# A minibinder against a UspA domain protein from Chloroflexota

The surface this binder covers runs along an exposed strand of its target, a UspA domain protein from Chloroflexota, and spreads onto a loop on one side and a helix on the other. Acidic side chains lie there among small and medium-sized hydrophobic ones. Every verdict on binding below comes from a predicted interface score, and the structures too are computed rather than measured.

Target sequence: MLPWRREEHPTGIDKFRGILVAIGDNPMDEAVVKFACWLTKGTKTPIYAVHVIEMPWTEPVDASPDEDVSIRADKVLERAQAIADSIGARIDLDLLQARTAGTAIVDEATARDCDLIVVGLPYKRKHGEYYMGTTIPYILEHAPMKVIVLRGTQS

Starting binder, 71 residues: MPPLPTIAELARLIRADPELFAFVREQMARRGGLPLEHLLKRAEDYVSPRDAALMREIFLEFRERRARRAR

Predicted complex (target, then binder):
């Protein structure tokens, strides 16, 4: 055991090695991006903001998505960049094409050496607070690092 | 002009050729890509188009270098 580093980091300024933010073209995207930027303000902690396009098994995973899907994904990434710019924060944007979004998010966070995943869960008044799809439950069950779920009202 | 390989085809080519494997591994690391072993392990499950494009670019550079040596 190497006890030398547990108690010697100088401050709480760099509390995370890396943060992965999952953005999904939903009302919570602004909140989750701002939250991650706020958590890392004044530090060099990398923020990886990723959007996932789920690819059908009828195509190679690296197939070109339909044009309208690609345009929507680009807008999601552009909006995330604009949000970070508006508060003077730096983020690293990426697009993933995957068979299953939850698996890709967890694996990407691991590959990037992230110790936090941030995801948004809009409140769905029609179905109450229970219905959250399959991605967030998968992340909560399988992610080996910290997970923060930001829950808010759907506009 | 032949089409660019799919990520699955590229993964097979890289696994089959130790010289190509070493070249791609080194160049991916230098250019800020994810570790090659990580990408190869999951090539059919998910991909970043940015990393895939980078791998293809590196592959084409390797083929050009090999062709030059053969002349």
């Amino acid at each position: 055991m190497l006890p030398w580093r547990r108690e010697e980091h100088p401050t709480g300024i760099d509390k995370f090695r890396g943060i992965l933010v999952a953005i999904g073209d939903n009302p919570m995207d602004e909140a989750v991006v701002k939250f991650a930027c706020w958590l890392t303000k004044g530090t060099k902690t990398p923020i990886y903001a990723v959007h996932v396009i789920e690819m059908p098994w009828t195509e190679p995973v690296d197939a070109s998505p339909d044009e309208d899907v690609s345009i929507r994904a680009d807008k999601v990434l552009e909006r995330a960049q604009a949000i970070a710019d508006s508060i003077g924060a730096r983020i690293d944007l990426d697009l993933l094409q995957a068979r299953t979004a939850g698996t890709a998010i967890v694996d990407e966070a691991t590959a990037r050496d992230c110790d936090l995943i941030v995801v948004g869960l809009p409140y769905k008044r029609k179905h109450g607070e229970y219905y959250m799809g399959t991605t967030i439950p998968y992340i909560l069950e399988h992610a080996p690092m910290k997970v923060i779920v930001l829950r808010g009202t759907q506009s | 002009m032949p089409p660019l390989p799919t990520i699955a085809e590229l993964a097979r080519l890289i696994r089959a050729d130790p010289e190509l494997f070493a070249f791609v591994r080194e160049q991916m690391a230098r250019r800020g890509g994810l570790p090659l072993e990580h990408l190869l392990k999951r090539a059919e499950d998910y991909v970043s188009p940015r990393d895939a494009a980078l791998m293809r670019e590196i592959f084409l550079e390797f083929r050009e270098r090999r062709a030059r040596r053969a002349r």

The binder lays its own short strand, around positions 46 to 48, beside the target stretch from D92 to A98. Each candidate carries one mutation and is compared with the template, the best design up to that point.

## The binder's strand and the helix that follows it

The first candidate is V47->K. In the binder's strand, V47 rests against the target's V61 and D62 and forms a backbone hydrogen bond with Q97. The candidate underperforms in silico. No reliable bound arrangement emerges, so its contacts cannot be read, but a long, flexible lysine is plausibly a poor substitute for a branched residue that favors strands.

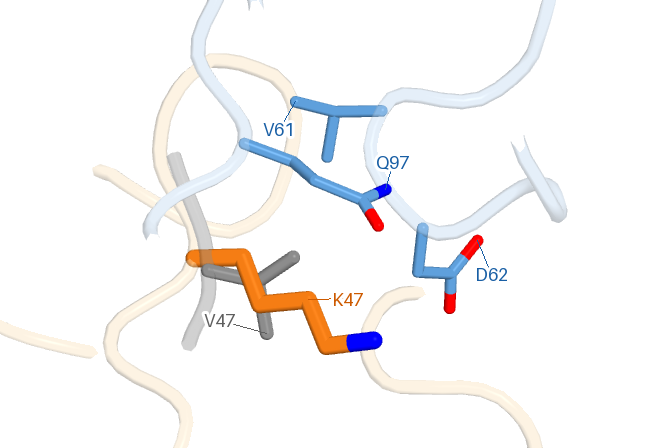
V47->K beside target V61, D62 and Q97, with the old side chain in gray, the new one in orange and target residues in blue. In every panel, a dashed line is a polar contact in that particular model; the text counts only contacts that most of the models share.

R50->W alters the binder's helix 4. The arginine forms salt bridges with target D92 and D94 and a hydrogen bond to the backbone of L93, although it also lies near the like-charged R112. By the score, tryptophan is inferior. Again the placement of the binder is uncertain, perhaps because a neutral ring cannot pair with the aspartates.

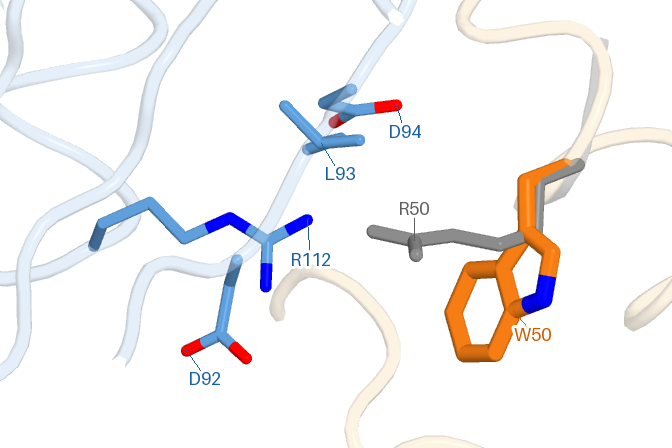
R50->W with target D92, L93, D94 and R112.

Y46->S replaces a strand tyrosine that lies against target L96, A98, A104, D107 and E108 and hydrogen-bonds to E108. This candidate outperforms the template in silico and takes its place. Serine touches only A98, so the gain comes despite a smaller contact area. The ring may be too bulky for the space between the target's strand and helix.

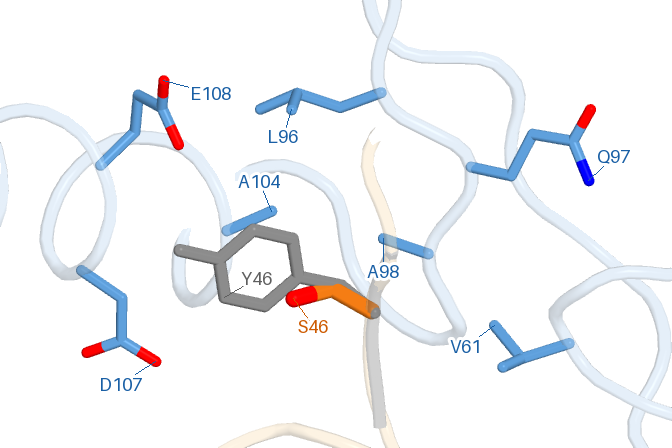
Y46->S among target L96, A98, A104, D107 and E108.

## The loops leading into helix 1 and the strand

Near the binder's N terminus, T6->Y changes a loop residue that only grazes target D62. The result is superior by the score, and Y6 joins S46 in the template. Tyrosine lies against both P60 and D62 of the target. Aromatic rings often sit well on proline, and the longer side chain probably covers loop surface that threonine cannot reach.

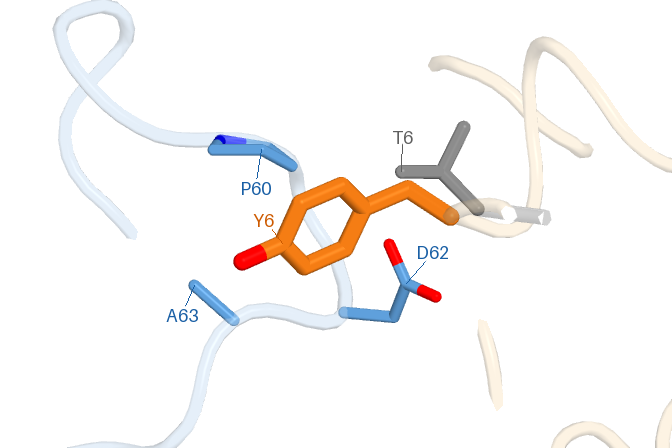
T6->Y next to target P60, D62 and A63.

D45->N removes a charge just before the binder's strand, where D45 makes a backbone-to-backbone hydrogen bond with target R99. Candidate and template perform about equally in silico, and aspartate stays. Asparagine makes the same bond, as expected for a contact that does not use the side chain.

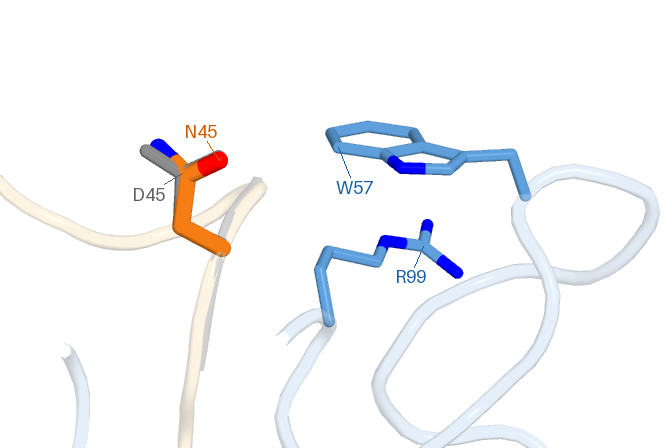
D45->N near target W57 and R99.

Y6->E exchanges the binder's ring on target P60 and D62 for an acid. The mutation underperforms in silico. Glutamate still touches P60 but no longer D62, whose negative charge may repel it. As with threonine, the lack of a broad ring face may also count.

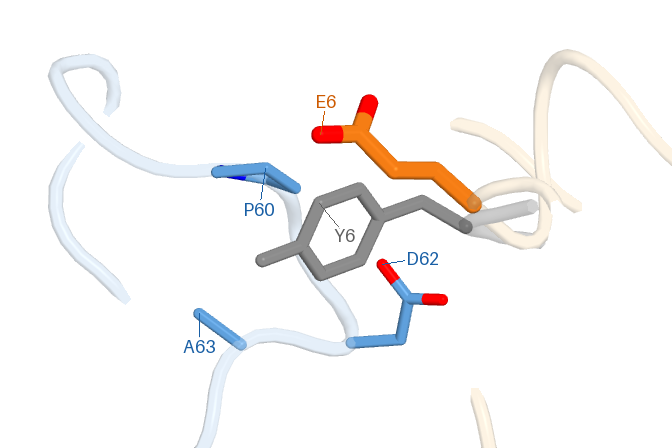
Y6->E with target P60, D62 and A63.

## Helix 4 and the loop at position 34

R50->W returns, now on the template containing Y6 and S46, where the arginine still pairs with target D92 and D94. The candidate is inferior by the score. Tryptophan finds no persistent partner on the target, and the binder's V47 loses touch with V61. An unfavorable approach of binder D51 to target D94 also disappears, but that relief seems too small to offset the missing salt bridges.

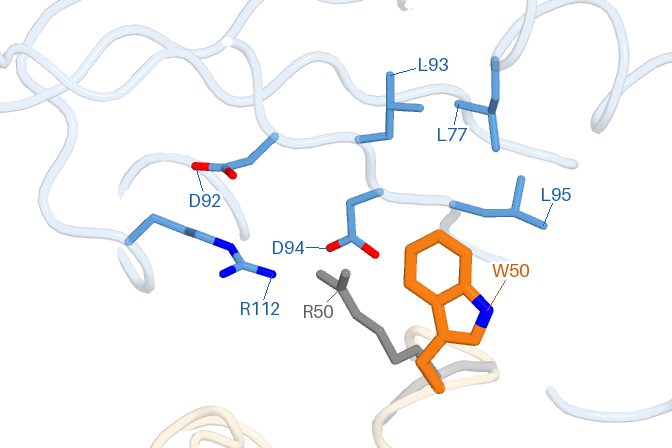
R50->W beside target D92, L93, D94, L95 and R112.

L34->D changes a binder loop leucine that sits on A111 and R112 of the target's helix. This candidate underperforms by a wide margin in silico, and the prediction yields no dependable complex. Aspartate might seem a natural partner for R112, but the leucine probably uses the nonpolar stem of that arginine together with the alanine. Putting a charge on such a patch would be costly, and nearby target E108 could add repulsion.

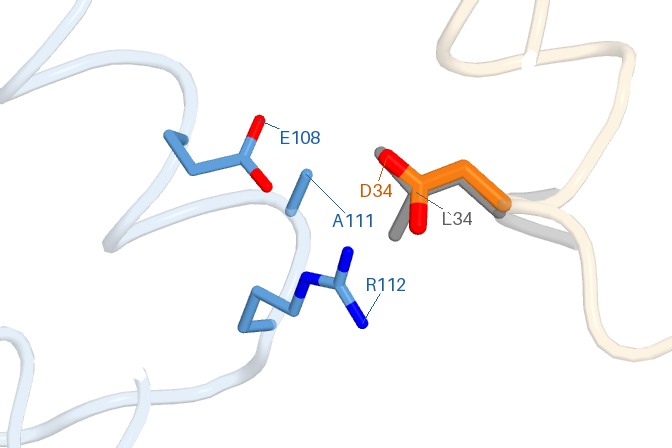
L34->D, superimposed on the template's pose, with target E108, A111 and R112.

At the start of the binder's helix 4, P49->R replaces a proline that rests on target L95 and Q97. Arginine proves superior by the score and is carried forward. It keeps the contact with L95, forms a salt bridge with target D74 and makes a backbone hydrogen bond with L95, for which proline has no amide hydrogen to offer.

The binder's neighboring residues adjust as well. R50 trades its salt bridge with target D94 for a backbone hydrogen bond, D51 moves away from D94, and V47 loses V61. Either the new charge pair or the freed backbone could underlie the gain.

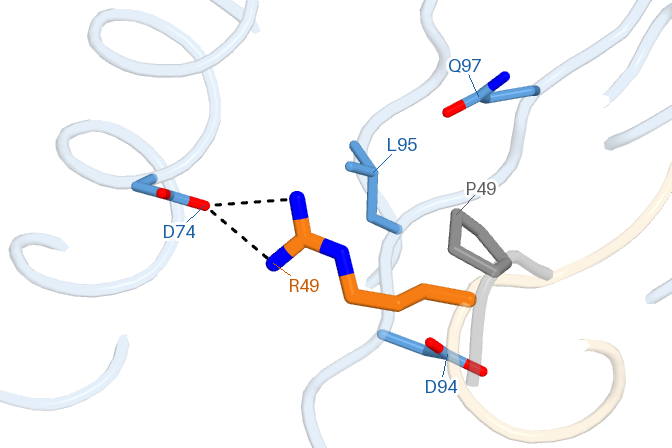
P49->R with target D74, D94, L95 and Q97.

## Either side of the binder's strand

D45->N is tried on the template that now includes R49, with binder D45 still bonded through its backbone to target R99. The score is essentially unchanged, and so is the template. The bond persists with asparagine, again suggesting that the negative charge contributes little here.

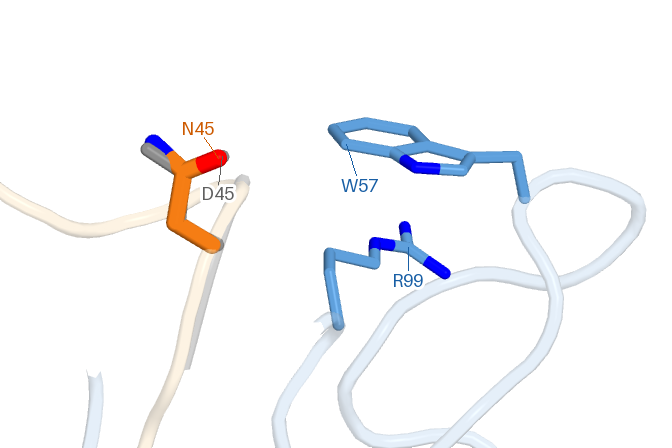
D45->N alongside target W57 and R99.

R49->L replaces the binder arginine that pairs with target D74 and both touches and hydrogen-bonds to L95. In silico, leucine underperforms. It retains both interactions with L95 and adds contact with Q97, while binder V47 regains V61. However, the D74 salt bridge is gone, as is the backbone bond from binder R50 to D94. Since the L95 bond survives, the comparison suggests that arginine's advantage owes something to its charge and reach, beyond simply removing proline.

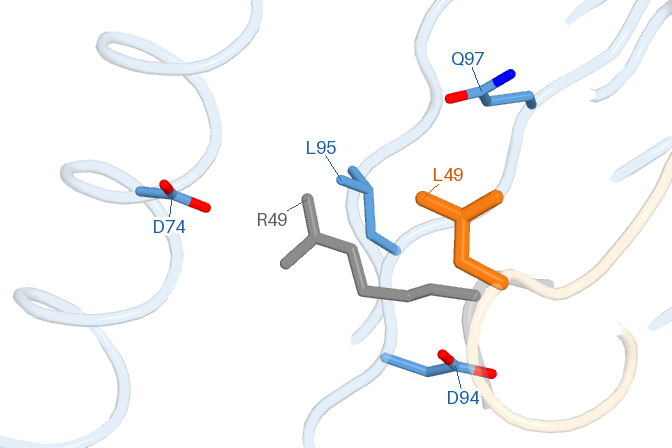
R49->L with target D74, D94, L95 and Q97.

## Contacts with the target's loop, strand and helix

I7->V shortens a residue in the binder's helix 1 that lies against target D62 and hydrogen-bonds to it through the backbone. The candidate is inferior by the score. Valine keeps both interactions, so the contacts do not explain the difference.

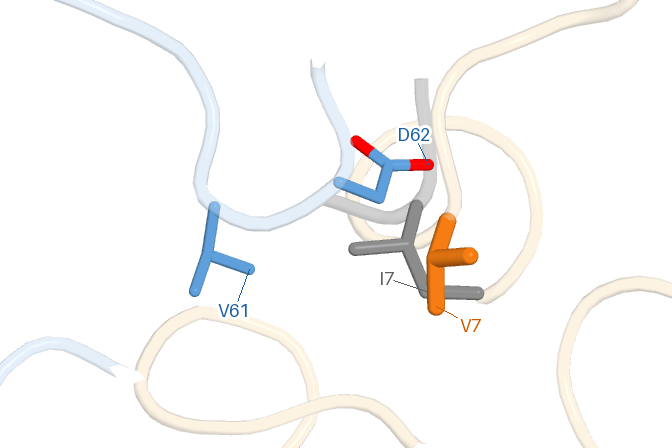
I7->V beside target V61 and D62.

R50->G removes a binder side chain that, in the present template, pairs with target D92, hydrogen-bonds to the L93 backbone and lies against D94. It underperforms in silico. Only the backbone bond to D94 remains, and glycine may also loosen the helix. With both a bulky neutral residue and a minimal one faring worse, arginine's polar contacts appear to be worth its proximity to target R112.

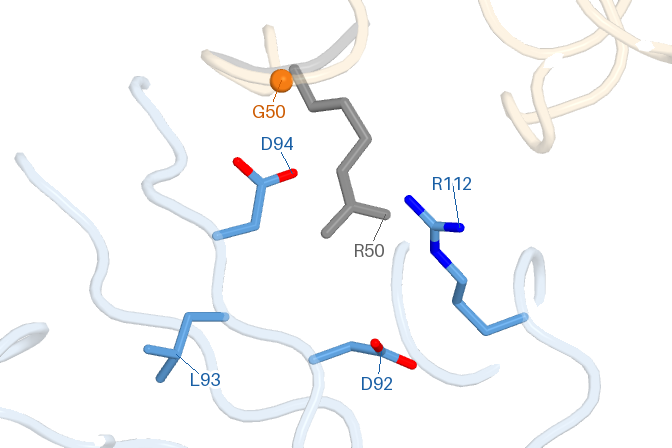
R50->G with target D92, L93, D94 and R112.

V47->K is now applied to a template in which the binder's valine touches target D62 and shares a backbone bond with Q97. The score rates it inferior. Lysine keeps these contacts and also lies against Q97, but forms no salt bridge with D62. Elsewhere, binder E44 and D45 lose their backbone bonds to target R99, R50 loses its bond to L93, and D51 comes close to the like-charged D94. Losses on both sides of position 47 suggest that valine helps keep the whole segment seated.

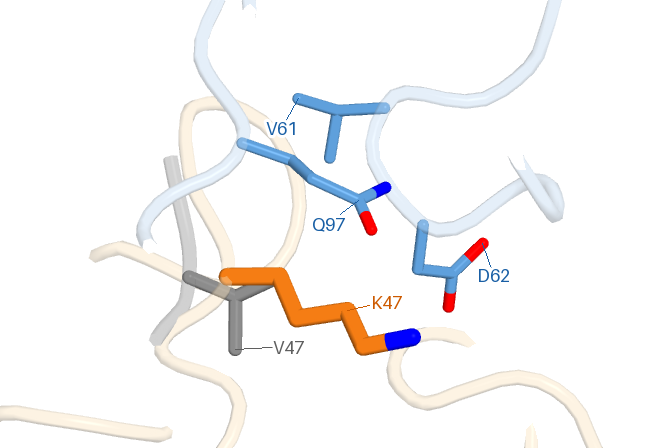
V47->K near target V61, D62 and Q97.

D45->Q puts a longer, neutral side chain on the binder residue whose backbone binds target R99. The candidate is on a par with the template in silico and is not adopted. The backbone bond holds, while binder R42 switches its salt bridge from target E108 to D107. Position 45 appears indifferent among the polar residues tried.

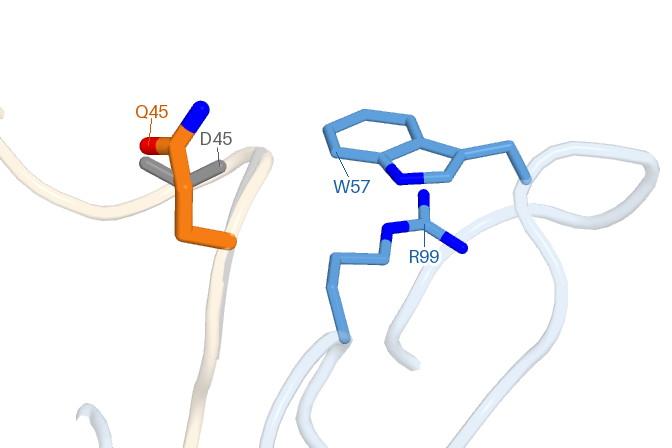
D45->Q with target W57 and R99.

S46->I enlarges the binder's strand serine, which touches only target A98. The candidate outperforms the template in silico and replaces it. Isoleucine reaches A98, T103, A104 and D107 of the target. Around it, binder H38 gains a hydrogen bond to D107, R42 gains a salt bridge with D107, and V47 returns to V61. Taken together, the three residues seen at position 46 suggest a space that tyrosine crowds, serine leaves partly empty and a branched aliphatic side chain fills comfortably.

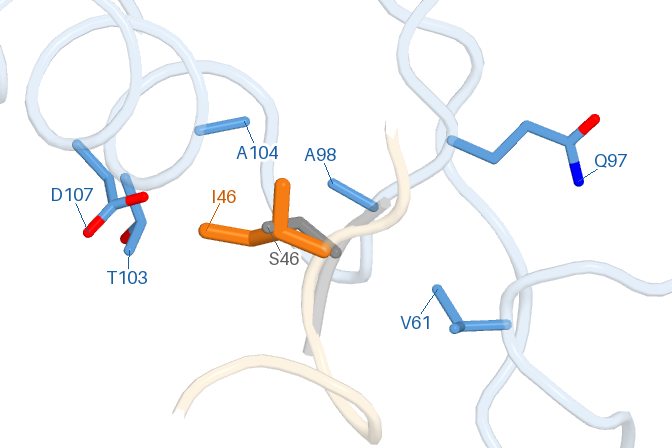
S46->I among target A98, T103, A104 and D107.

## What the target asks of a binder

The best design overall carries T6->Y, Y46->I (by way of serine) and P49->R. It is far superior to the starting binder by the score, and its interface is predicted with confidence.

Final sequence: MPPLPYIAELARLIRADPELFAFVREQMARRGGLPLEHLLKRAEDIVSRRDAALMREIFLEFRERRARRAR

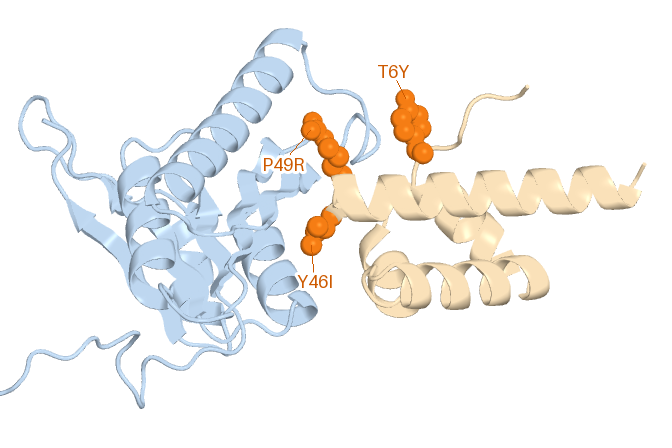
The whole final complex, with the target in pale blue, the binder in pale orange and side chains that differ from the start as orange spheres.

The predictions favor a binder that pairs its backbone with the target at L95, Q97 and R99 and supports that pairing with branched hydrophobic side chains. Isoleucine at binder position 46 suits the space around target A98 and A104, and valine at 47 suits V61 and D62. On the flanks, the binder does best with tyrosine at 6 over target P60, isoleucine at 7 against D62 and leucine at 34 on A111 and R112.

The predictions also favor arginines at binder positions 49 and 50, facing target D74 and D92. Binder H38, R42 and R56 meet further target acids in the model, though none is tested by mutation. Position 45 accepts aspartate, asparagine or glutamine alike.

The choices predicted to weaken binding are an acid at binder position 6 or, above all, at 34, lysine at 47, tyrosine at 46, shortening isoleucine 7 to valine, and giving up either arginine at 49 or 50 for the neutral residues tried.